Scientist: The target is a Dabb family protein from Desulfomicrobiaceae: MIGHIVMWTLKPEVDGKSAAENAAVMKSMLDALPTAIDVIQDFHVSTRMMATNMEVEVLLFSTFATEEDLDAYQRHPEHQKCVDFIRSVVASRKFVDYHF

The starting nanobody, numbered sequentially, is: QVQLQESGGGLVQPGGSLRLSCAASGDFDSIQTVGWYRQAPGHQRELVAVKLPLLGPSYTESVKGRFTISRDNARKMVYLQMNSLKPEDTAVYYCNARGVDTESPRVERYDYWGQGTQVTVSS

Structure prediction before any mutation:
């Protein structure tokens, strides 16, 4: 099993949209990916951090059966469309991929 | 539950156009993703078009620039506009709707299909 966790901070404003508005769009786009990408096993996007010692505005938690499945997810055309939007609004990205 | 009913298929000349319609009943608001698939005799069912929320649609290569998927949430309709039809577009076309529960990390997918509509492009 593979875990894939991503944490983003967003630009304060892009084309008149706030970070909070863009976080909501990001969540809405990402939340639909399991309908198109069958290798995703667990998938949750949060924009509401309860507590953190880091700057995090959007968090993704996801799991995959194998490293090949994670790679298929990352290369998937619908995922690539999400990445294109995310790149336009993201200030920073951190991630961890792990075995369990 | 969601039920899907396709219409608009038929016989058309090469270069012609058809508009397929897919009427949804039930909880269409729970559906994130809509699509069209097709199956020709002796072939596996293949993706034609898919539309996720807030993202541009995706098309199989052979229909790009000729077909357009659209969704009307107010009327609970999904459409496939098919232009410049070719004999190789002859198939049964299926409407597809997919949802996922986003309240839990565990992915649970809901997948609904219509019964299909025949499109025949004469040679």
């Amino acid at each position: 099993m593979i875990g894939h966790i991503v944490m983003w901070t967003l630009k304060p404003e892009v084309d008149g949209k706030s970070a909070a508005e863009n976080a909501a769009v990001m969540k809405s786009m990402l939340d639909a990916l399991p309908t198109a990408i069958d290798v995703i096993q667990d998938f949750h996007v949060s924009t509401r951090m309860m507590a953190t010692n880091m700057e995090v505005e959007v968090l993704l938690f996801s799991t995959f059966a194998t490293e090949e499945d994670l790679d298929a997810y990352q290369r998937h055309p619908e995922h690539q469309k999400c990445v294109d939007f995310i790149r336009s609004v993201v200030a920073s990205r951190k991630f961890v991929d792990y075995h369990f | 539950q969601v039920q899907l009913q396709e219409s608009g298929g038929g016989l058309v000349q090469p270069g012609g156009s058809l508009r397929l319609s897919c009427a949804a009943s039930g909880d269409f608001d729970s559906i994130q993703t809509v699509g069209w698939y097709r199956q020709a005799p002796g072939h596996q069912r293949e993706l034609v078009a898919v539309k996720l929320p807030l993202l541009g649609p995706s098309y199989t290569e052979s229909v790009k620039g000729r077909f357009t998927i659209s969704r009307d949430n107010a009327r609970k309709m999904v459409y496939l506009q098919m232009n410049s039809l070719k004999p190789e577009d002859t198939a049964v076309y299926y409407c597809n709707a997919r949802g996922v529960d986003t309240e839990s990390p565990r992915v649970e997918r809901y997948d609904y299909w219509g019964q299909g509509t025949q499109v025949t492009v004469s040679s």

Colleague: Every structure and outcome here comes from a model: plausible, but unverified by measurement.

Scientist: What does p.Pro105Ile/p.Arg109Ser do to the nanobody's CDR3?

Colleague: Pro105 lies against target His44 and Phe61 and pairs backbones with Phe43. Arg109 hydrogen-bonds to the target backbone at Pro34, Ile37 and Ile40. Predicted binding is much weaker. Ile105 keeps proline's contacts and adds target Asp42, but Ser109 holds nothing steadily, and binder Val107 loses its packing on Phe43. Serine is probably too short to replace arginine.

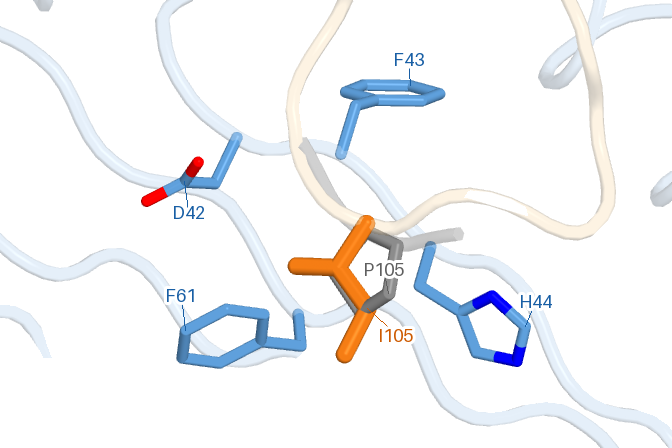
p.Pro105Ile, old side chain gray and new orange, with target Asp42, Phe43, His44 and Phe61 in blue. Here and below, any dashes link polar atoms that lie close in one sampled model; the text counts only contacts that most of the models share.

Scientist: And p.Pro53Leu/p.Ser58Met, in CDR2?

Colleague: Pro53 rests on target Ala32, while Ser58 hydrogen-bonds to target Glu78 and Lys81. The modelled interface deteriorates sharply, leaving no reliable pose. Methionine lacks serine's hydroxyl, which may matter, but the two effects cannot be separated.

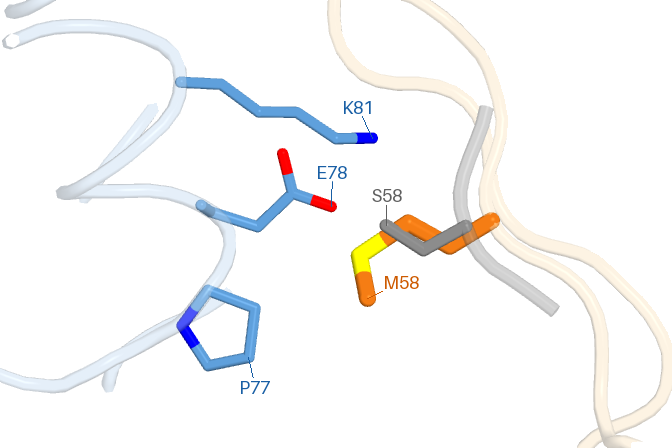
p.Ser58Met near target Pro77, Glu78 and Lys81.

Scientist: What about p.Pro57Asn?

Colleague: This CDR2 proline only grazes target Lys81. The candidate is expected to be a weaker binder. Asn57 finds no stable partner, binder Leu52 loses target Ala36, and binder Arg98 loses its bond to target Thr35. Proline's rigidity may help shape the loop.

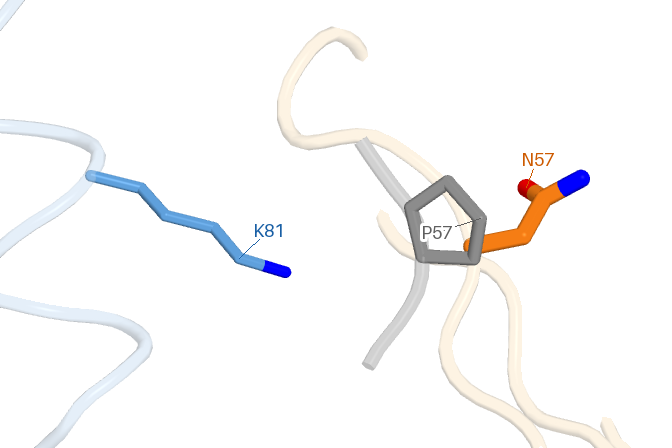
p.Pro57Asn beside target Lys81.

Scientist: How does p.Leu52Phe fare?

Colleague: Leu52 in CDR2 nestles among the target's helical residues Ala32, Leu33, Ala36 and Glu78. Predicted binding is far weaker, and the placement becomes uncertain. An aromatic ring probably overfills that space.

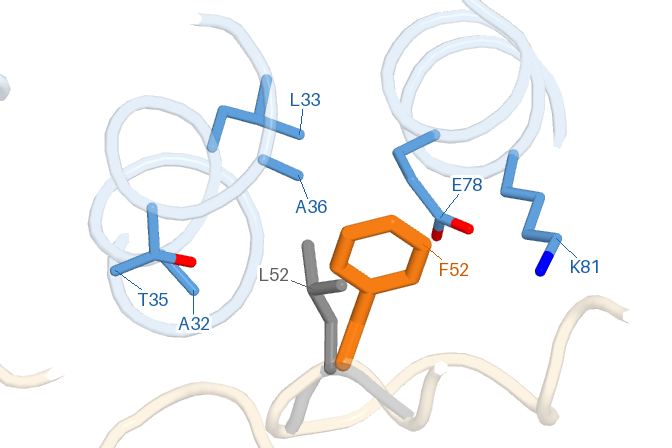
p.Leu52Phe, overlaid on the earlier pose, among target Ala32, Leu33, Ala36 and Glu78.

Scientist: And nearby, p.Leu54Met?

Colleague: Leu54 covers hydrophobic Val25 and Met29 on a target helix. The modelled interface deteriorates greatly. Methionine reaches both, but binder Arg98 loses its bond to target Thr35, and binder Pro105 loses target His44. The local contacts don't explain so large a drop.

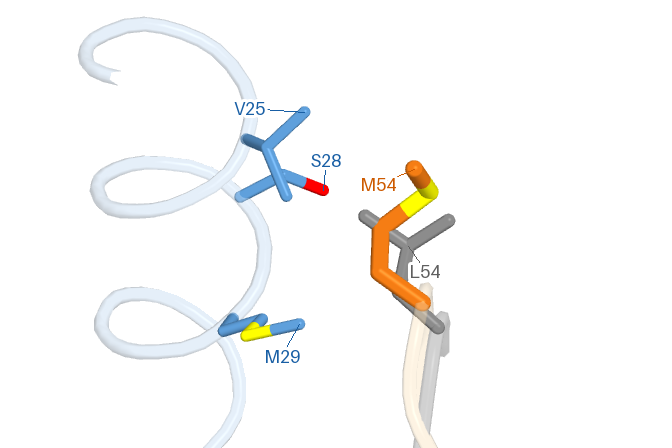
p.Leu54Met with target Val25, Ser28 and Met29.

Scientist: What happens with p.Leu54Arg/p.Ser104Glu?

Colleague: Leu54 occupies that hydrophobic patch, and Ser104 in CDR3 just brushes target Phe43. This is expected to be a much weaker binder, with no dependable pose. A charge may suit the patch poorly, though Glu104 could contribute.

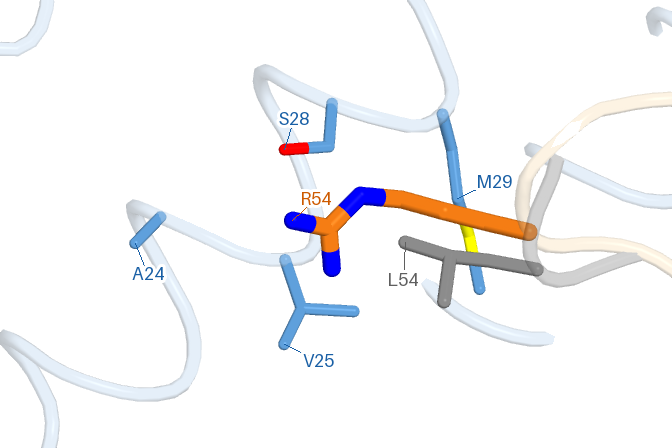
p.Leu54Arg, overlaid on the earlier pose, near target Val25, Ser28 and Met29.

Scientist: And p.Leu52Phe/p.Arg109Pro?

Colleague: Leu52 sits between target helices, and Arg109 grips the target backbone around Ile37. Predicted binding is far weaker, without a convincing arrangement. Phe52 was already damaging alone, and proline cannot donate arginine's hydrogen bonds.

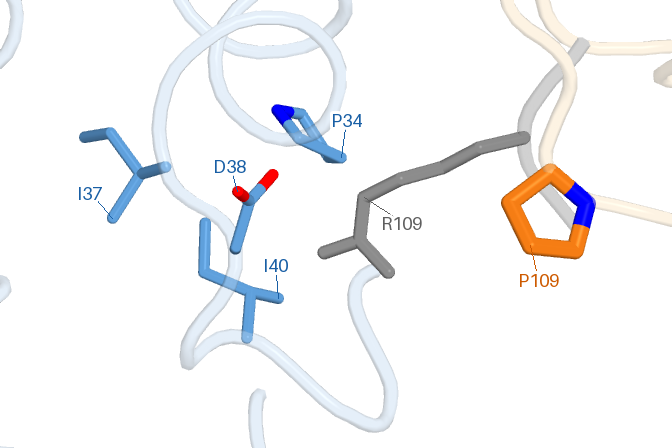
p.Arg109Pro, overlaid on the earlier pose, by target Pro34, Ile37, Asp38 and Ile40.

Scientist: What comes of p.Pro53Met/p.Gly99Ser?

Colleague: Pro53 leans on target Ala32, and Gly99 in CDR3 skims target Thr35. The modelled interface improves, making this the best design so far. Met53 lightly touches target Met29 and Ala32, and Ser99 still only skims Thr35. Such faint contacts neither explain the gain nor show which substitution supplies it.

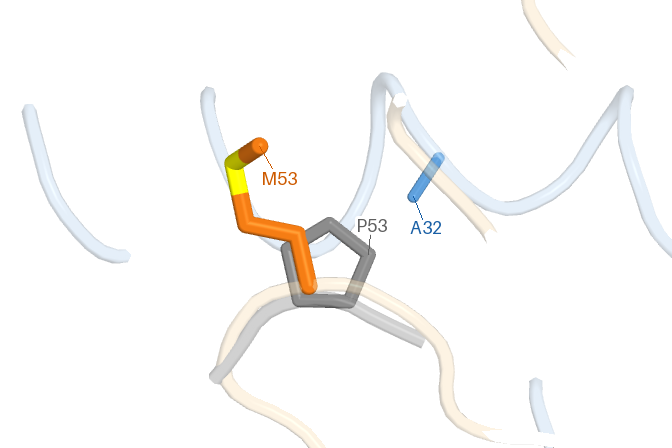
p.Pro53Met beside target Ala32.

Scientist: On that design, what about p.Ser58Arg/p.Arg109Thr?

Colleague: Ser58 bonds to target Glu78 and Lys81. Arg109, besides its backbone bonds, now forms a salt bridge with target Asp38. Predicted binding is much weaker, and the pose is unresolved. Arginine may crowd position 58, while threonine lacks the reach and charge used at 109.

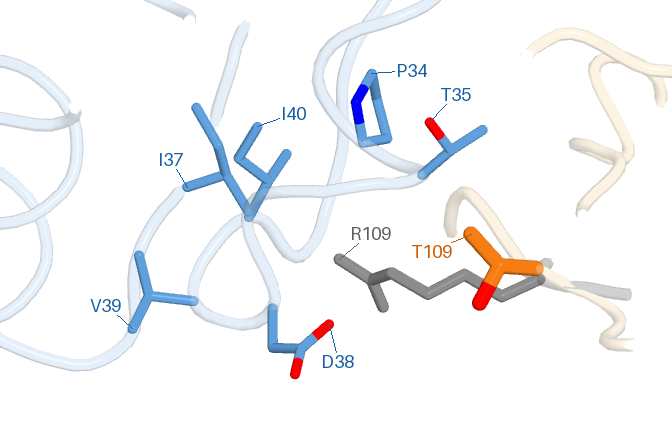
p.Arg109Thr, overlaid on the earlier pose, near target Pro34, Ile37, Asp38 and Ile40.

Scientist: And p.Ser58Lys/p.Arg98Tyr?

Colleague: These replace the serine bridging target Glu78 and Lys81, and a CDR3 arginine that lies against target Thr35 and bonds to its backbone. The modelled interface deteriorates severely, with no trustworthy placement. Either substitution could be responsible, since each replaces a hydrogen-bonding side chain with a very different shape.

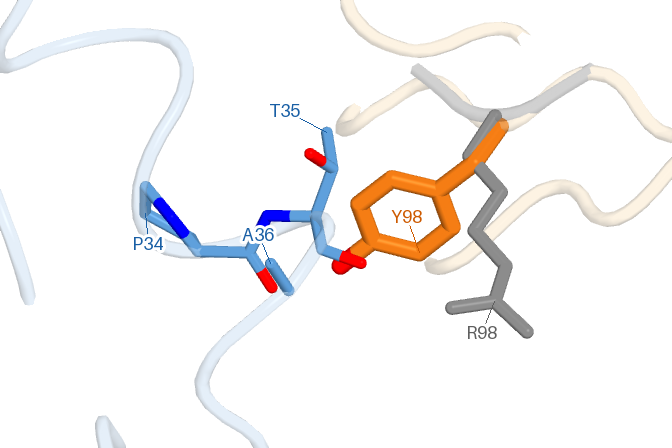
p.Arg98Tyr, overlaid on the earlier pose, by target Pro34, Thr35 and Ala36.

Scientist: What does p.Met53Gln do?

Colleague: Met53 has only glancing contact with target Met29 and Ala32. The candidate is expected to be a stronger binder and becomes the best design so far. Gln53 packs against Ala32 and hydrogen-bonds to both the side chain and backbone of target Ser28. Its amide apparently satisfies polar groups that methionine leaves unused.

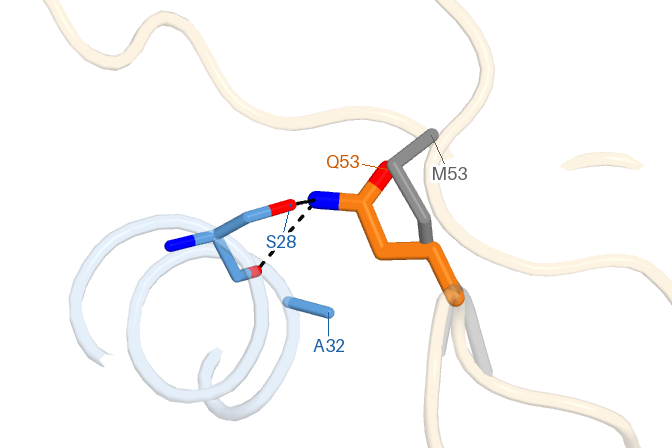
p.Met53Gln with target Ser28 and Ala32.

Scientist: From there, p.Gln53Tyr/p.Ser99Gln?

Colleague: Gln53 makes those bonds to target Ser28, and Ser99 hardly meets target Thr35. Predicted binding is far weaker. Tyr53 rests on Ser28 without the bonds or the Ala32 contact, while Gln99 remains peripheral. Losing the amide at 53 is the likelier cause, though it isn't isolated.

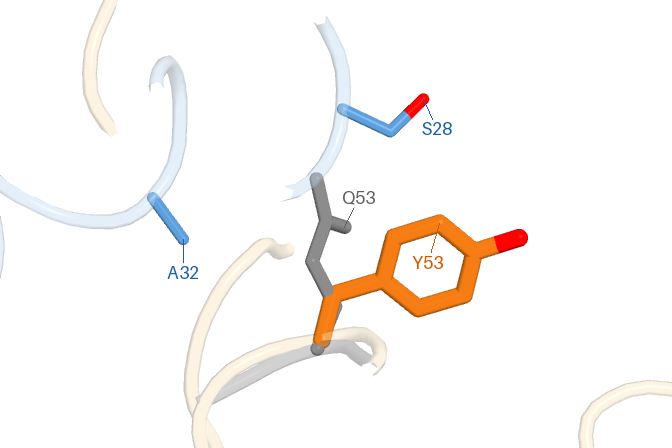
p.Gln53Tyr with target Ser28 and Ala32.

Scientist: How about p.Arg106Asn?

Colleague: Arg106 in CDR3 forms a salt bridge with Asp42 on a target strand. The modelled interface deteriorates badly, and no clear pose emerges. Short, neutral asparagine cannot make that bridge, suggesting the charge pairing matters.

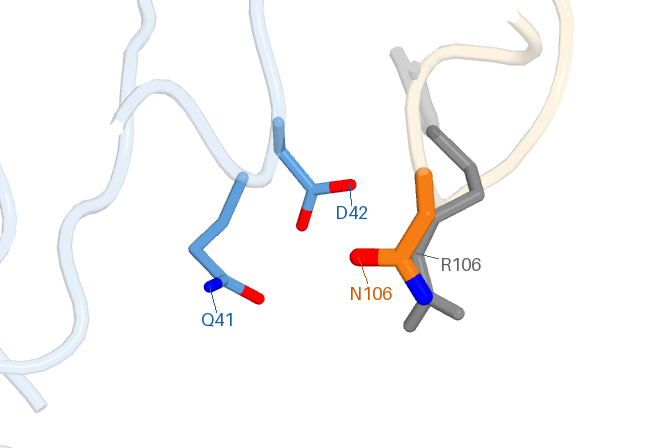
p.Arg106Asn near target Gln41 and Asp42.

Scientist: And p.Leu52Asn/p.Thr102Tyr?

Colleague: Leu52 fills the space by target Leu33 and Ala36, and Thr102 in CDR3 rests on target Asp31. This is expected to be a far weaker binder, its position uncertain. Asparagine may be too polar for that space, or tyrosine too bulky at 102.

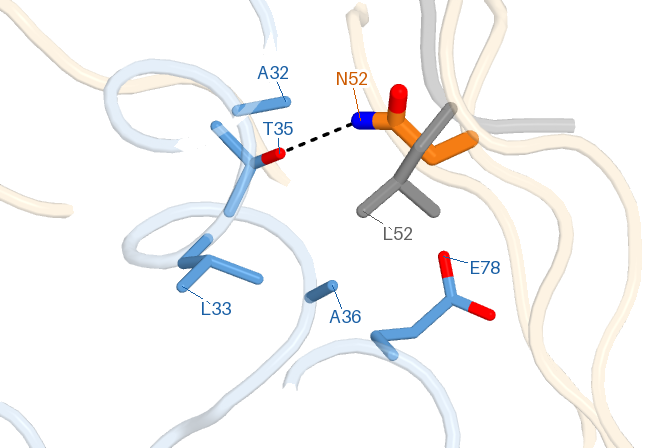
p.Leu52Asn among target Ala32, Leu33, Ala36 and Glu78.

Scientist: What about p.Pro105Ile alone?

Colleague: Pro105 still contacts target Phe43, His44 and Phe61. Predicted binding is essentially unchanged, so the substitution isn't kept. Ile105 preserves those contacts and adds target Asp42. This tolerance points to Ser109 as the problem in the first candidate, although the background differs.

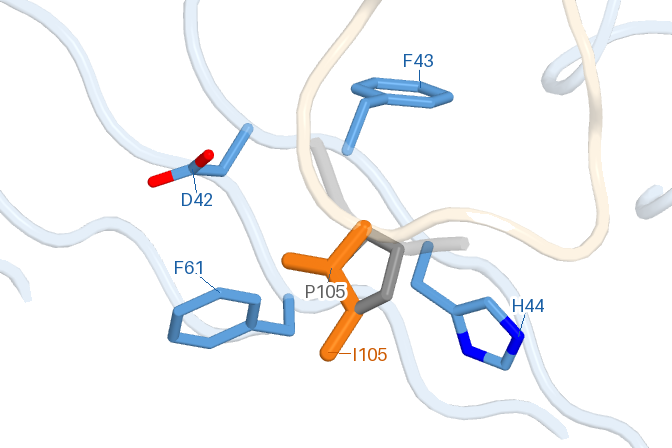
p.Pro105Ile against target Asp42, Phe43, His44 and Phe61.

Scientist: And p.Thr102Arg/p.Glu103Asp?

Colleague: Thr102 sits against target Asp31, and its neighbor Glu103 grazes target His44. The modelled interface deteriorates greatly, leaving no credible pose. Arginine could in principle pair with Asp31, but its bulk, or the shorter Asp103, may disturb CDR3.

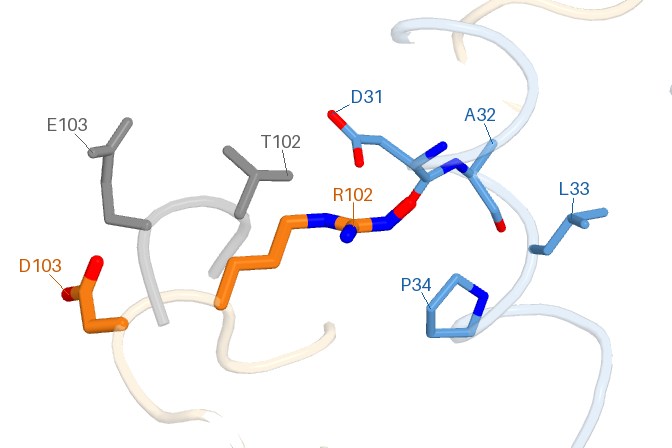
p.Thr102Arg/p.Glu103Asp near target Asp31, Ala32, Leu33 and Pro34.

Scientist: What does p.Gly56Arg/p.Pro105Ile give?

Colleague: Gly56 in CDR2 bonds through its backbone to target Lys81, and Pro105 lies on target His44 and Phe61. Predicted binding is stronger, and both substitutions enter the best design so far. Arg56 keeps the bond and also packs along Lys81, while binder Gln53 and Leu54 gain packing on target Ser28. Ile105 again adds Asp42. Since it was neutral alone, Arg56 probably drives the gain, perhaps by seating CDR2 more snugly.

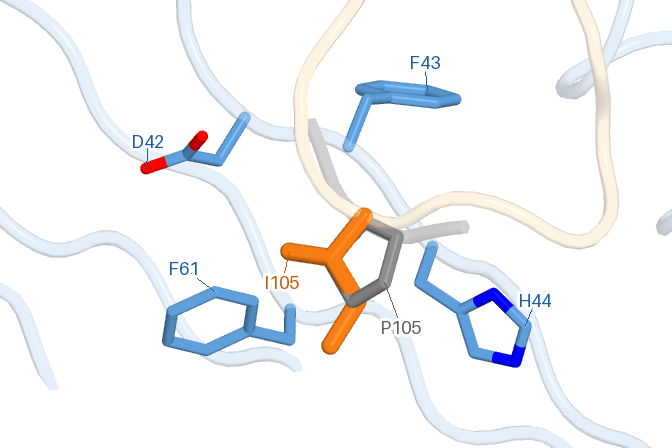
p.Pro105Ile with target Asp42, Phe43, His44 and Phe61.

Scientist: And p.Arg98Ser/p.Val107Leu?

Colleague: Arg98 holds target Thr35. Val107 pairs backbones with target Gln41 and fits against Pro34, Asp42 and Phe43. The candidate is expected to be a much weaker binder, with no settled pose. Serine may fall short of Thr35, and leucine may disrupt the strand pairing that valine suits.

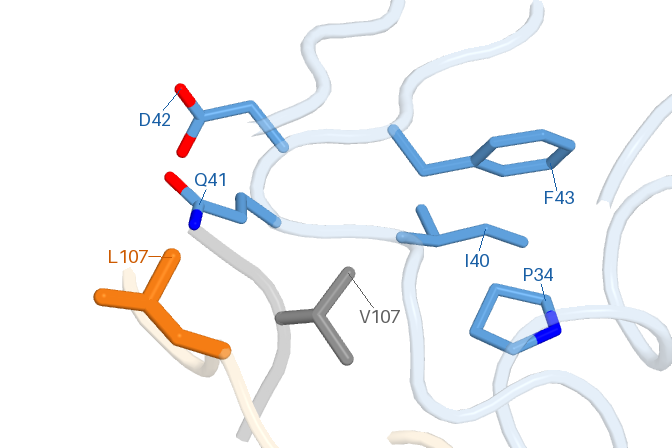
p.Val107Leu, overlaid on the earlier pose, by target Pro34, Gln41, Asp42 and Phe43.

Scientist: Which design is best overall?

Colleague: The one carrying p.Pro53Gln/p.Gly56Arg/p.Gly99Ser/p.Pro105Ile. Its interface is confidently modelled, and predicted binding is far stronger than at the start.

Its sequence is: QVQLQESGGGLVQPGGSLRLSCAASGDFDSIQTVGWYRQAPGHQRELVAVKLQLLRPSYTESVKGRFTISRDNARKMVYLQMNSLKPEDTAVYYCNARSVDTESIRVERYDYWGQGTQVTVSS

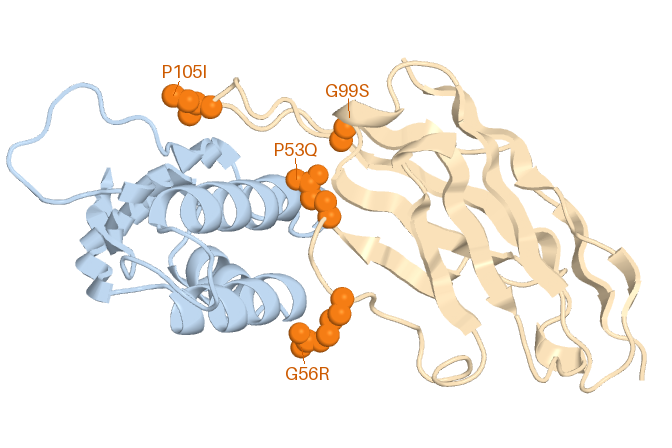
The final complex, target pale blue and binder pale orange, with side chains that differ from the start as orange spheres.

Scientist: So what does this target want from a binder?

Colleague: Against its helices, the predictions favor leucines at binder positions 52 and 54, with the untested Leu55 alongside. They favor an amide at 53 for target Ser28, arginine at 56 along target Lys81, proline at 57, and a small hydroxyl at 58 for target Glu78 and Lys81.

In CDR3, they favor backbone pairing with the target strand through Val107 and either isoleucine or proline at 105. Binder arginines at 98, 106 and 109 engage target Thr35, Asp42 and the Asp38 loop, respectively.

They argue against an aromatic ring at 52, methionine at 54, and asparagine at 57 or 106. Long side chains at 58, bulk at 102, and replacing Arg98, Val107 or Arg109 also look unfavorable, though that evidence comes only from paired substitutions.